Student: The target is a YokE-like PH domain-containing protein from Brachybacterium, possibly just one domain of it: MDQDRTTPAERTYFAVMSRNDEPRDIWDLNLPEKILDPQERVIDVKVGDTKSDTNPLLIATDRRVLLVKERVVRSWTVLQEAPASEVSGVDYTPTLLSGKLRVHLRDGSSITLRTRTKNQAGRFVERVRRLLAGESPD

The starting design is a 92-residue minibinder: GKKEKKELRMIRYELKQLKIVLENAEEYAKEHPDEEVTEKDKRKFRRMMRELKIFKKILKKLNQTEKVKEVQKLLEFVMRLLEKIMKKYVPN

A model of the two together, with the target as the first chain:
Amino acid sequence: MDQDRTTPAERTYFAVMSRNDEPRDIWDLNLPEKILDPQERVIDVKVGDTKSDTNPLLIATDRRVLLVKERVVRSWTVLQEAPASEVSGVDYTPTLLSGKLRVHLRDGSSITLRTRTKNQAGRFVERVRRLLAGESPD
Amino acid sequence: GKKEKKELRMIRYELKQLKIVLENAEEYAKEHPDEEVTEKDKRKFRRMMRELKIFKKILKKLNQTEKVKEVQKLLEFVMRLLEKIMKKYVPN
């Protein structure tokens, strides 16, 4: 019964968070149930900041890219979202104390996350570029 | 209690993030030797030091288990690293 309730979204989210050394006791374990489709597959997740929000998550899946924030009472708000088909590119530009991870959209806009860990940001970029090229997310 | 354990885990998580940030800053500075440190960056270094001093006070108030002592050692390492960097970029 329990394995029949584990969805692709749950499995891939937890695998990614474990791969990125994100503690299970810091992040909401029920995020996939609350904001992802059960059959959606998480490619990567990066924690960072925006001008308005601390500790949002930038989540890339096989269907979309979304920037999300946990609010009071264990609820989540989608701050920005774009289908994978609207993503034209992704890059990371480091600075002395941080850097900008940018997901570029075909309409000329972008989803931007300020993030401090350049190696994780580089892997996020690599994995999303592979996804856009039609490759496996490994 | 549960609040103390959660507080300890959050401090440990932040210290690990700060360690990474400071190590990356040292690497970035080597790769960009002609880039000037901005006043905004200097304010960020000062804020980091204030945060570390706050963590130090919190950790002193906790029951001194082995886990608390491990986090205190990490704190001391991160403070030393920040002080080294600040000598270069935020002189007195």

Where do they meet?

Tutor: Mostly at the target's loops. The binder's first helix runs from target E22, P23, D25 and I26 past R116, T117 and K118. Its far end joins the second helix around target L96 and L97. All structures and outcomes here come from computation, with nothing measured experimentally.

Student: What happens with E7->Q and I20->D in the first helix?

Tutor: The design is predicted to bind better and becomes the working design. Binder I20 rested against target T117, whereas D20 has no stable contact, and position 7 has none before or after. Binder K6 replaces R9 against target D25, and binder N24 meets target K118. These shifts don't clearly explain the gain.

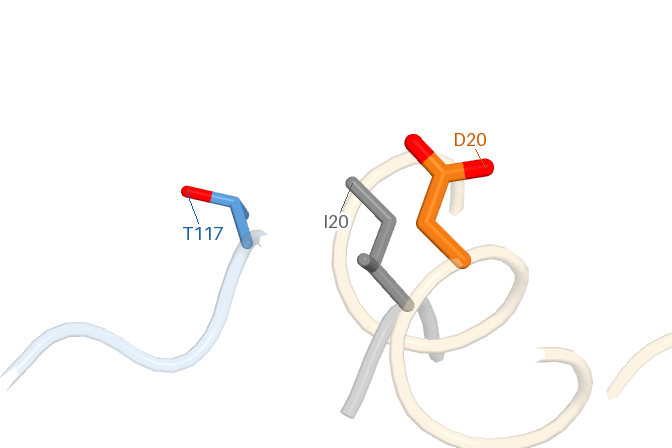
I20->D beside target T117, with the old side chain gray, the new one orange and the target blue. These views use one predicted model apiece and draw its polar contacts as dashes; the text counts only contacts that most of the models share.

Student: What about V21->Y and E27->T?

Tutor: They are computed to be strongly unfavorable, and the binder can't be placed reliably. Binder V21 sat against target L97 and R116, while E27 only grazed target K118. A bulky tyrosine may not fit the valine's space, though the mutations aren't separated.

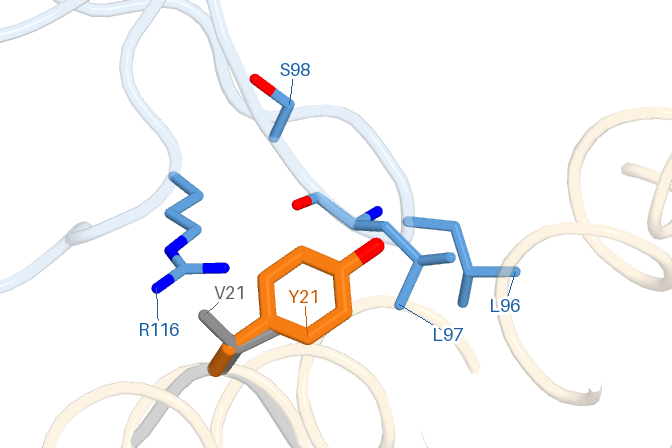
V21->Y overlaid on the earlier pose, near target L96, L97, S98 and R116.

Student: And N24->G, R46->Y and L62->M?

Tutor: This design is predicted to bind better, so all three carry forward. Binder N24 lay against target K118, which G24 hardly reaches. Positions 46, in the second helix, and 62, in a loop, make no lasting contact either way.

Binder V21 leaves target L97, but R12 gains a salt bridge to target D21, and Q17 a hydrogen bond to target Q120. Binder D20 now rests on target T117 and hydrogen-bonds to the backbone of K118, N119 and Q120. Glycine may let the helix settle closer, but can't be credited alone.

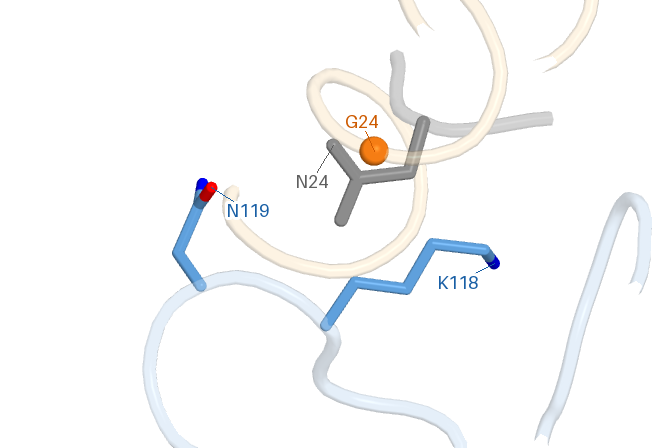
N24->G beside target K118 and N119.

Student: How do K6->R, M10->L and K30->E fare?

Tutor: Predicted binding is about the same, so the working design stays. Binder R6 turns a faint contact with target D25 into a salt bridge, but R12 loses its bridge to target D21. L10 keeps methionine's contact with target I26 while losing P23, and binder position 30 stays uninvolved. Gains and losses may cancel.

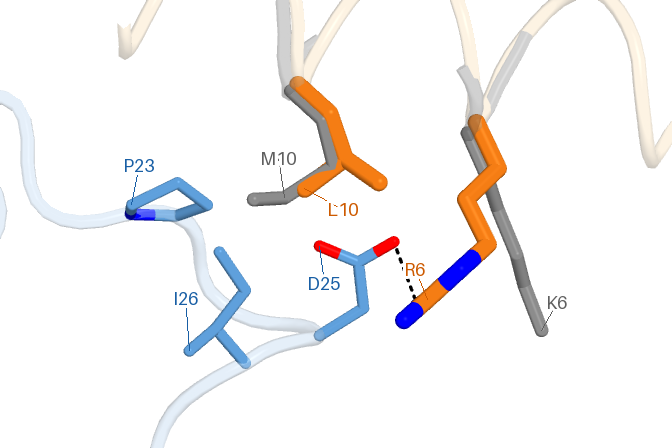
M10->L and K6->R with target P23, D25 and I26.

Student: Suppose K6->R comes with E23->Q and D41->N?

Tutor: That is computed to be neutral and isn't kept. Binder R6 again pairs with target D25, and Q23 grazes target N119 as glutamate did. In the second helix, N41 retains aspartate's contact with target L97 but loses L96.

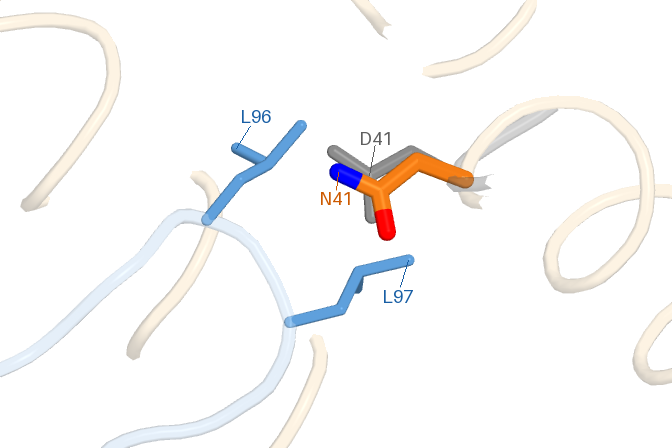
D41->N beside target L96 and L97.

Student: What do Y13->H and E23->Y do?

Tutor: The design is predicted to bind worse. Binder Y13 lay across target D21, E22 and P23, hydrogen-bonding to E22. The smaller histidine still touches E22 and P23 but bonds to D21's backbone instead. Binder Y23 loses the light contact with target N119, and binder Q17 and D20 lose their bonds to target Q120. The loss may therefore involve a shift along the helix.

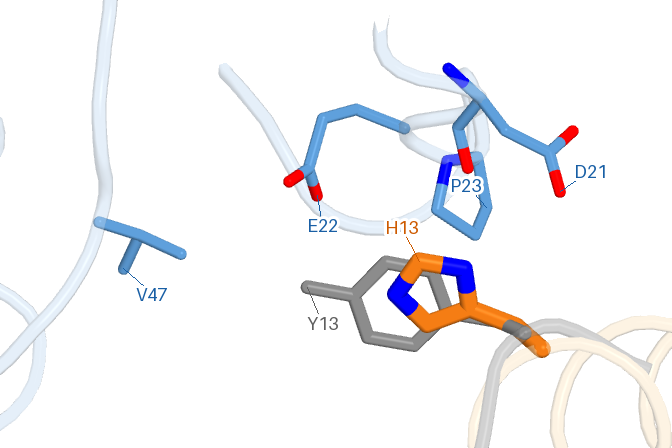
Y13->H among target D21, E22, P23 and V47.

Student: And E23->Q with F77->E?

Tutor: Computed binding is essentially unchanged, and neither is kept. Binder position 23 still brushes target N119, so its charge seems unimportant. Position 77, in the third helix, has no steady partner on the target in either form.

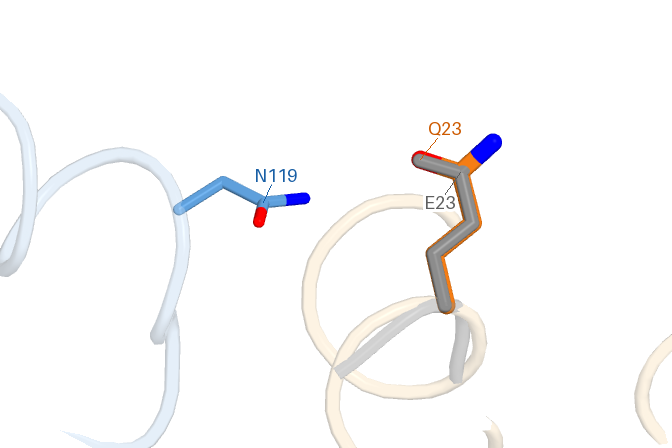
E23->Q near target N119.

Student: What about A25->I, D41->T and K44->R?

Tutor: They are predicted to bind far worse, with no trustworthy model of the complex. Binder A25 touched target L96, K44 touched L97, and D41 touched both. Branched or larger side chains may crowd these leucines, but no single culprit is identifiable.

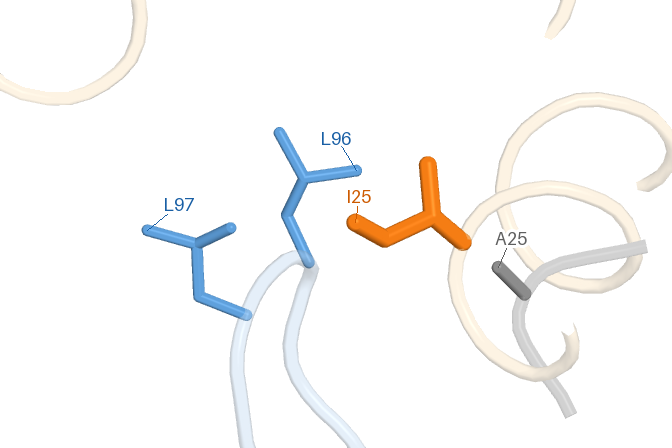
A25->I superimposed on the earlier pose, beside target L96 and L97.

Student: How about just E23->Q and D41->N?

Tutor: The pair is computed to be neutral, leaving the working design in place. Binder Q23 stays marginal at target N119, N41 again gives up target L96 while holding L97, and Y13 picks up target I26. Position 41 apparently tolerates an uncharged residue of similar size.

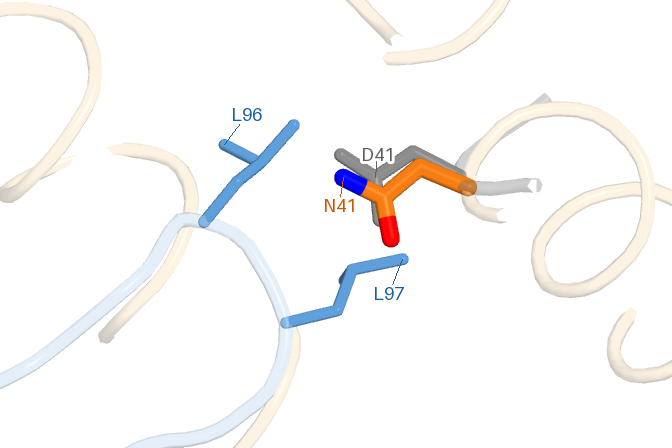
D41->N with target L96 and L97.

Student: What comes of M10->L, E23->H and Y28->F?

Tutor: They are computed to be unfavorable. Binder L10 loses target P23, and H23 loses target N119. F28 preserves tyrosine's packing against target P94, T95 and L96 and adds K118. However, binder R12 loses its salt bridge, and D20 its bonds to the backbone of target K118 and N119. Those polar losses may outweigh the added packing.

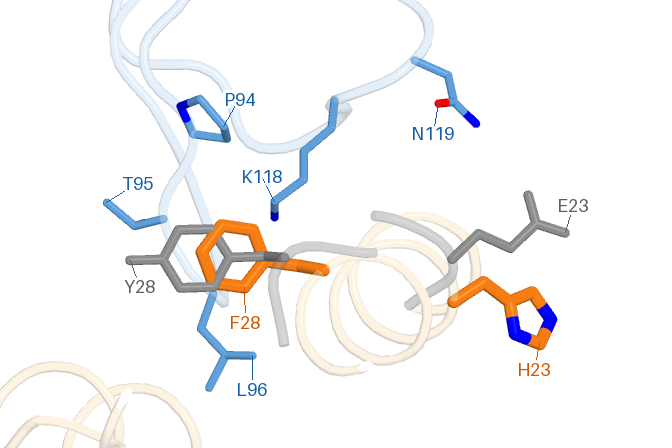
Y28->F and E23->H with target P94, T95, L96, K118 and N119.

Student: And K6->R with D41->N?

Tutor: The design is predicted to bind about equally well and isn't adopted. Binder N41 again holds only target L97. This time R6 merely skims target D25, as lysine did, so its salt bridge looks unreliable.

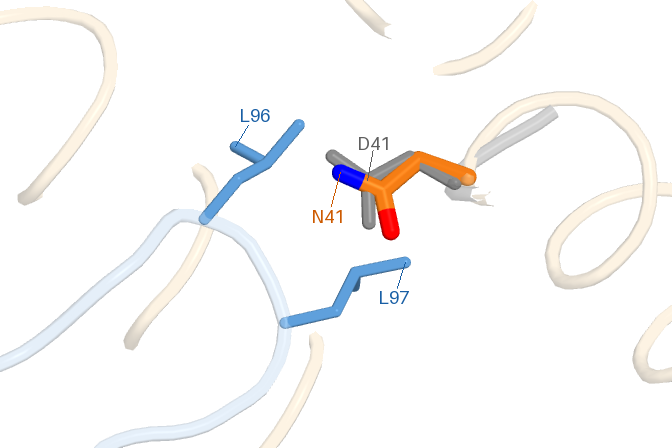
D41->N next to target L96 and L97.

Student: What about E27->H and V90->M?

Tutor: They are computed to make no real difference, and the working design stands. Neither binder position, 27 in the first helix or 90 in a loop, steadily engages the target before or after.

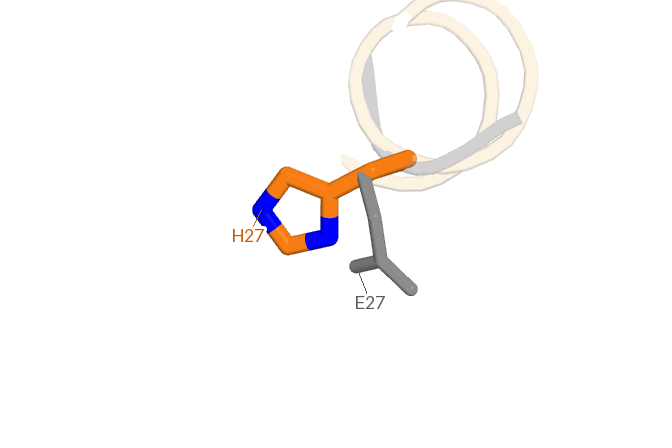
E27->H, with no target residue near enough to draw.

Student: How do Q17->H, D20->E and G24->N turn out?

Tutor: This design is predicted to bind much worse. Binder H17 gives up glutamine's contacts with target T117 and Q120 and only grazes R116. E20 still touches target T117 but loses aspartate's backbone bonds. N24 brushes target R116 through K118, where glycine brushed only K118, and binder R12 loses its salt bridge. Larger side chains may displace this stretch of helix.

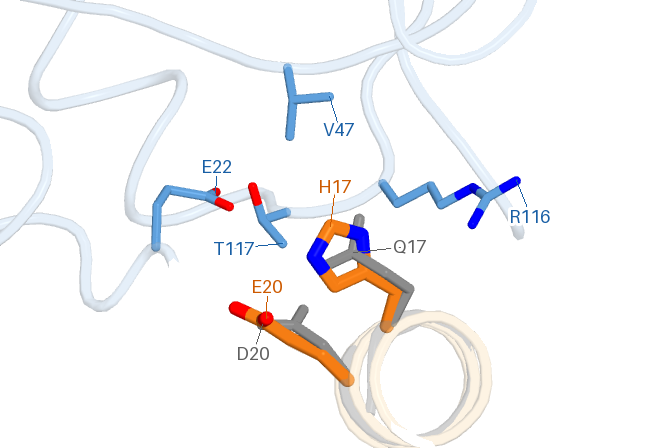
D20->E and Q17->H near target E22, V47, R116 and T117, with the old binder overlaid on the new pose.

Student: And D41->M, K44->F and F45->Y?

Tutor: They are computed to be highly unfavorable, and no dependable binding arrangement emerges. All three original residues lay against target L97, with binder D41 and F45 also meeting L96. Leucines generally suit nonpolar partners, but these larger replacements may spoil the fit.

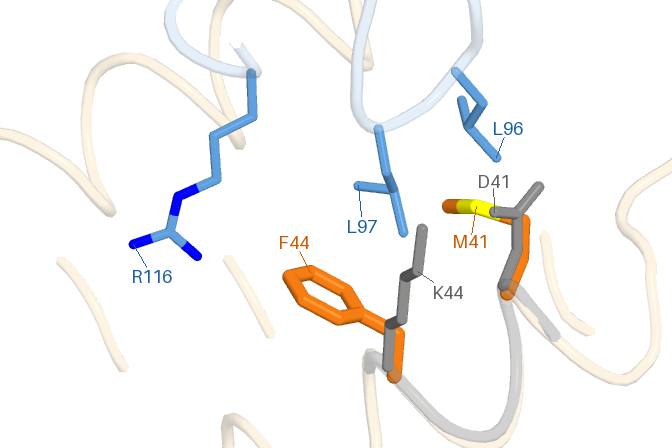
D41->M and K44->F placed on the earlier pose, near target L96, L97 and R116.

Student: What happens with D20->G and V37->T?

Tutor: The design is predicted to bind worse. Binder G20 loses all of aspartate's contacts with target T117 through Q120, and T37, in a loop, loses valine's slight touch on target L96. Binder R12 switches from target D21 to D25, and K16 loses its bridge to D21. The missing carboxylate, a good partner for backbone NH groups, is a plausible cause.

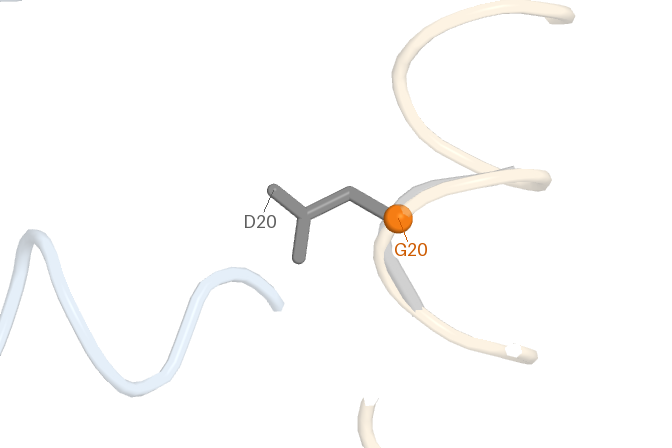
D20->G with the old binder overlaid on the new pose and no target residue close enough to show.

Student: What about K3->E, D20->E and G24->N?

Tutor: Together they are computed to be very unfavorable. Binder position 3 stays out of contact, E20 keeps aspartate's packing and backbone bonds, and N24 presses more fully on target K118. Binder Q17 loses its bond to target Q120, and V21 moves from target T117 to L97. The contacts explain so large a drop poorly, though extra bulk at 20 and 24 is again a suspect.

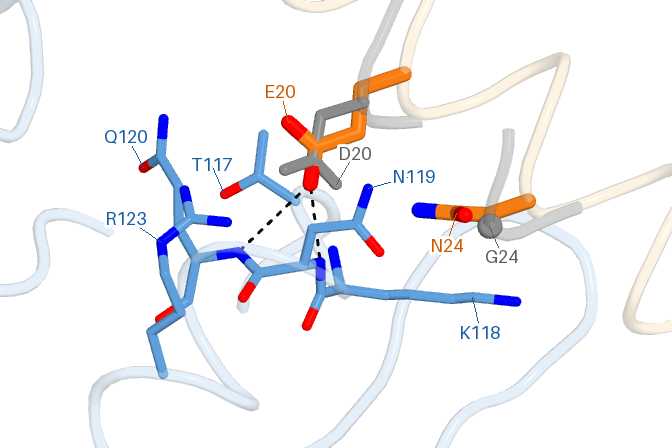
D20->E and G24->N with target T117, K118, N119, Q120 and R123.

Student: And A25->V, Y28->F and D41->M?

Tutor: The design is predicted to bind far worse, and its placement is uncertain. Binder A25, Y28 and D41 all bordered target L96. Enlarging 25 or 41 may crowd that leucine, consistent with the earlier designs, though neither mutation is isolated.

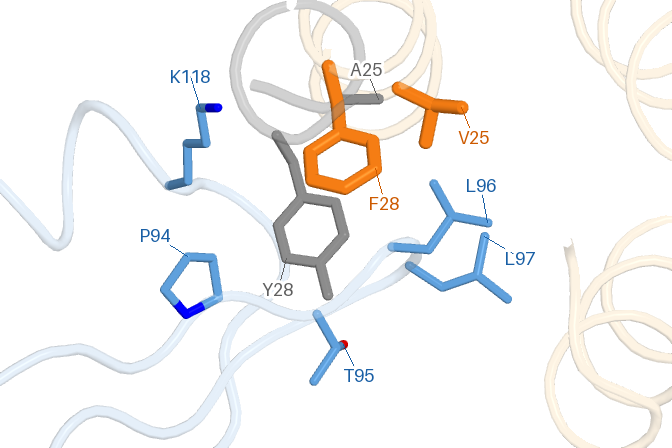
Y28->F and A25->V overlaid on the earlier pose, near target P94, T95, L96, L97 and K118.

Student: Which design is best overall?

Tutor: The one carrying E7->Q, I20->D, N24->G, R46->Y and L62->M. It is predicted to bind far better than the start, with a confidently modelled interface: GKKEKKQLRMIRYELKQLKDVLEGAEEYAKEHPDEEVTEKDKRKFYRMMRELKIFKKILKKMNQTEKVKEVQKLLEFVMRLLEKIMKKYVPN

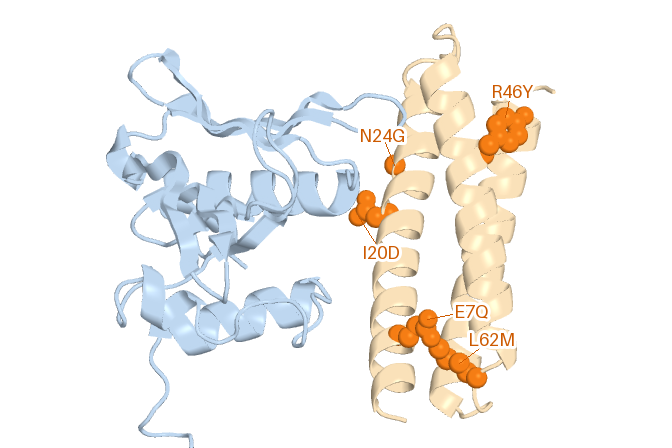
The final complex, with the target pale blue, the binder pale orange and side chains that differ from the start as orange spheres.

Student: So what does this target want from a binder?

Tutor: Along target R116 to Q120, the predictions favor a close fit: binder D20 accepting backbone hydrogen bonds, Q17 bonding to target Q120, a compact nonpolar V21 and a tiny G24.

At the target's acidic loop, they favor an aromatic hydrogen-bonder, binder Y13, with nonpolar M10 against target P23 and I26. Positive charges complement this loop: binder R9 pairs with target D25, and R12 and K16 with target D21. Binder E14 also pairs with target R116.

Around target L96 and L97, they favor the binder's small A25, aromatic Y28 and F45, aspartate or asparagine at 41, and flexible K44 and M48.

Since the mutations come in groups, individual blame is uncertain. Still, the predictions argue against combinations that shrink binder Y13, remove or lengthen D20's side chain, or add bulk at 21, at 24 or around the target's leucines.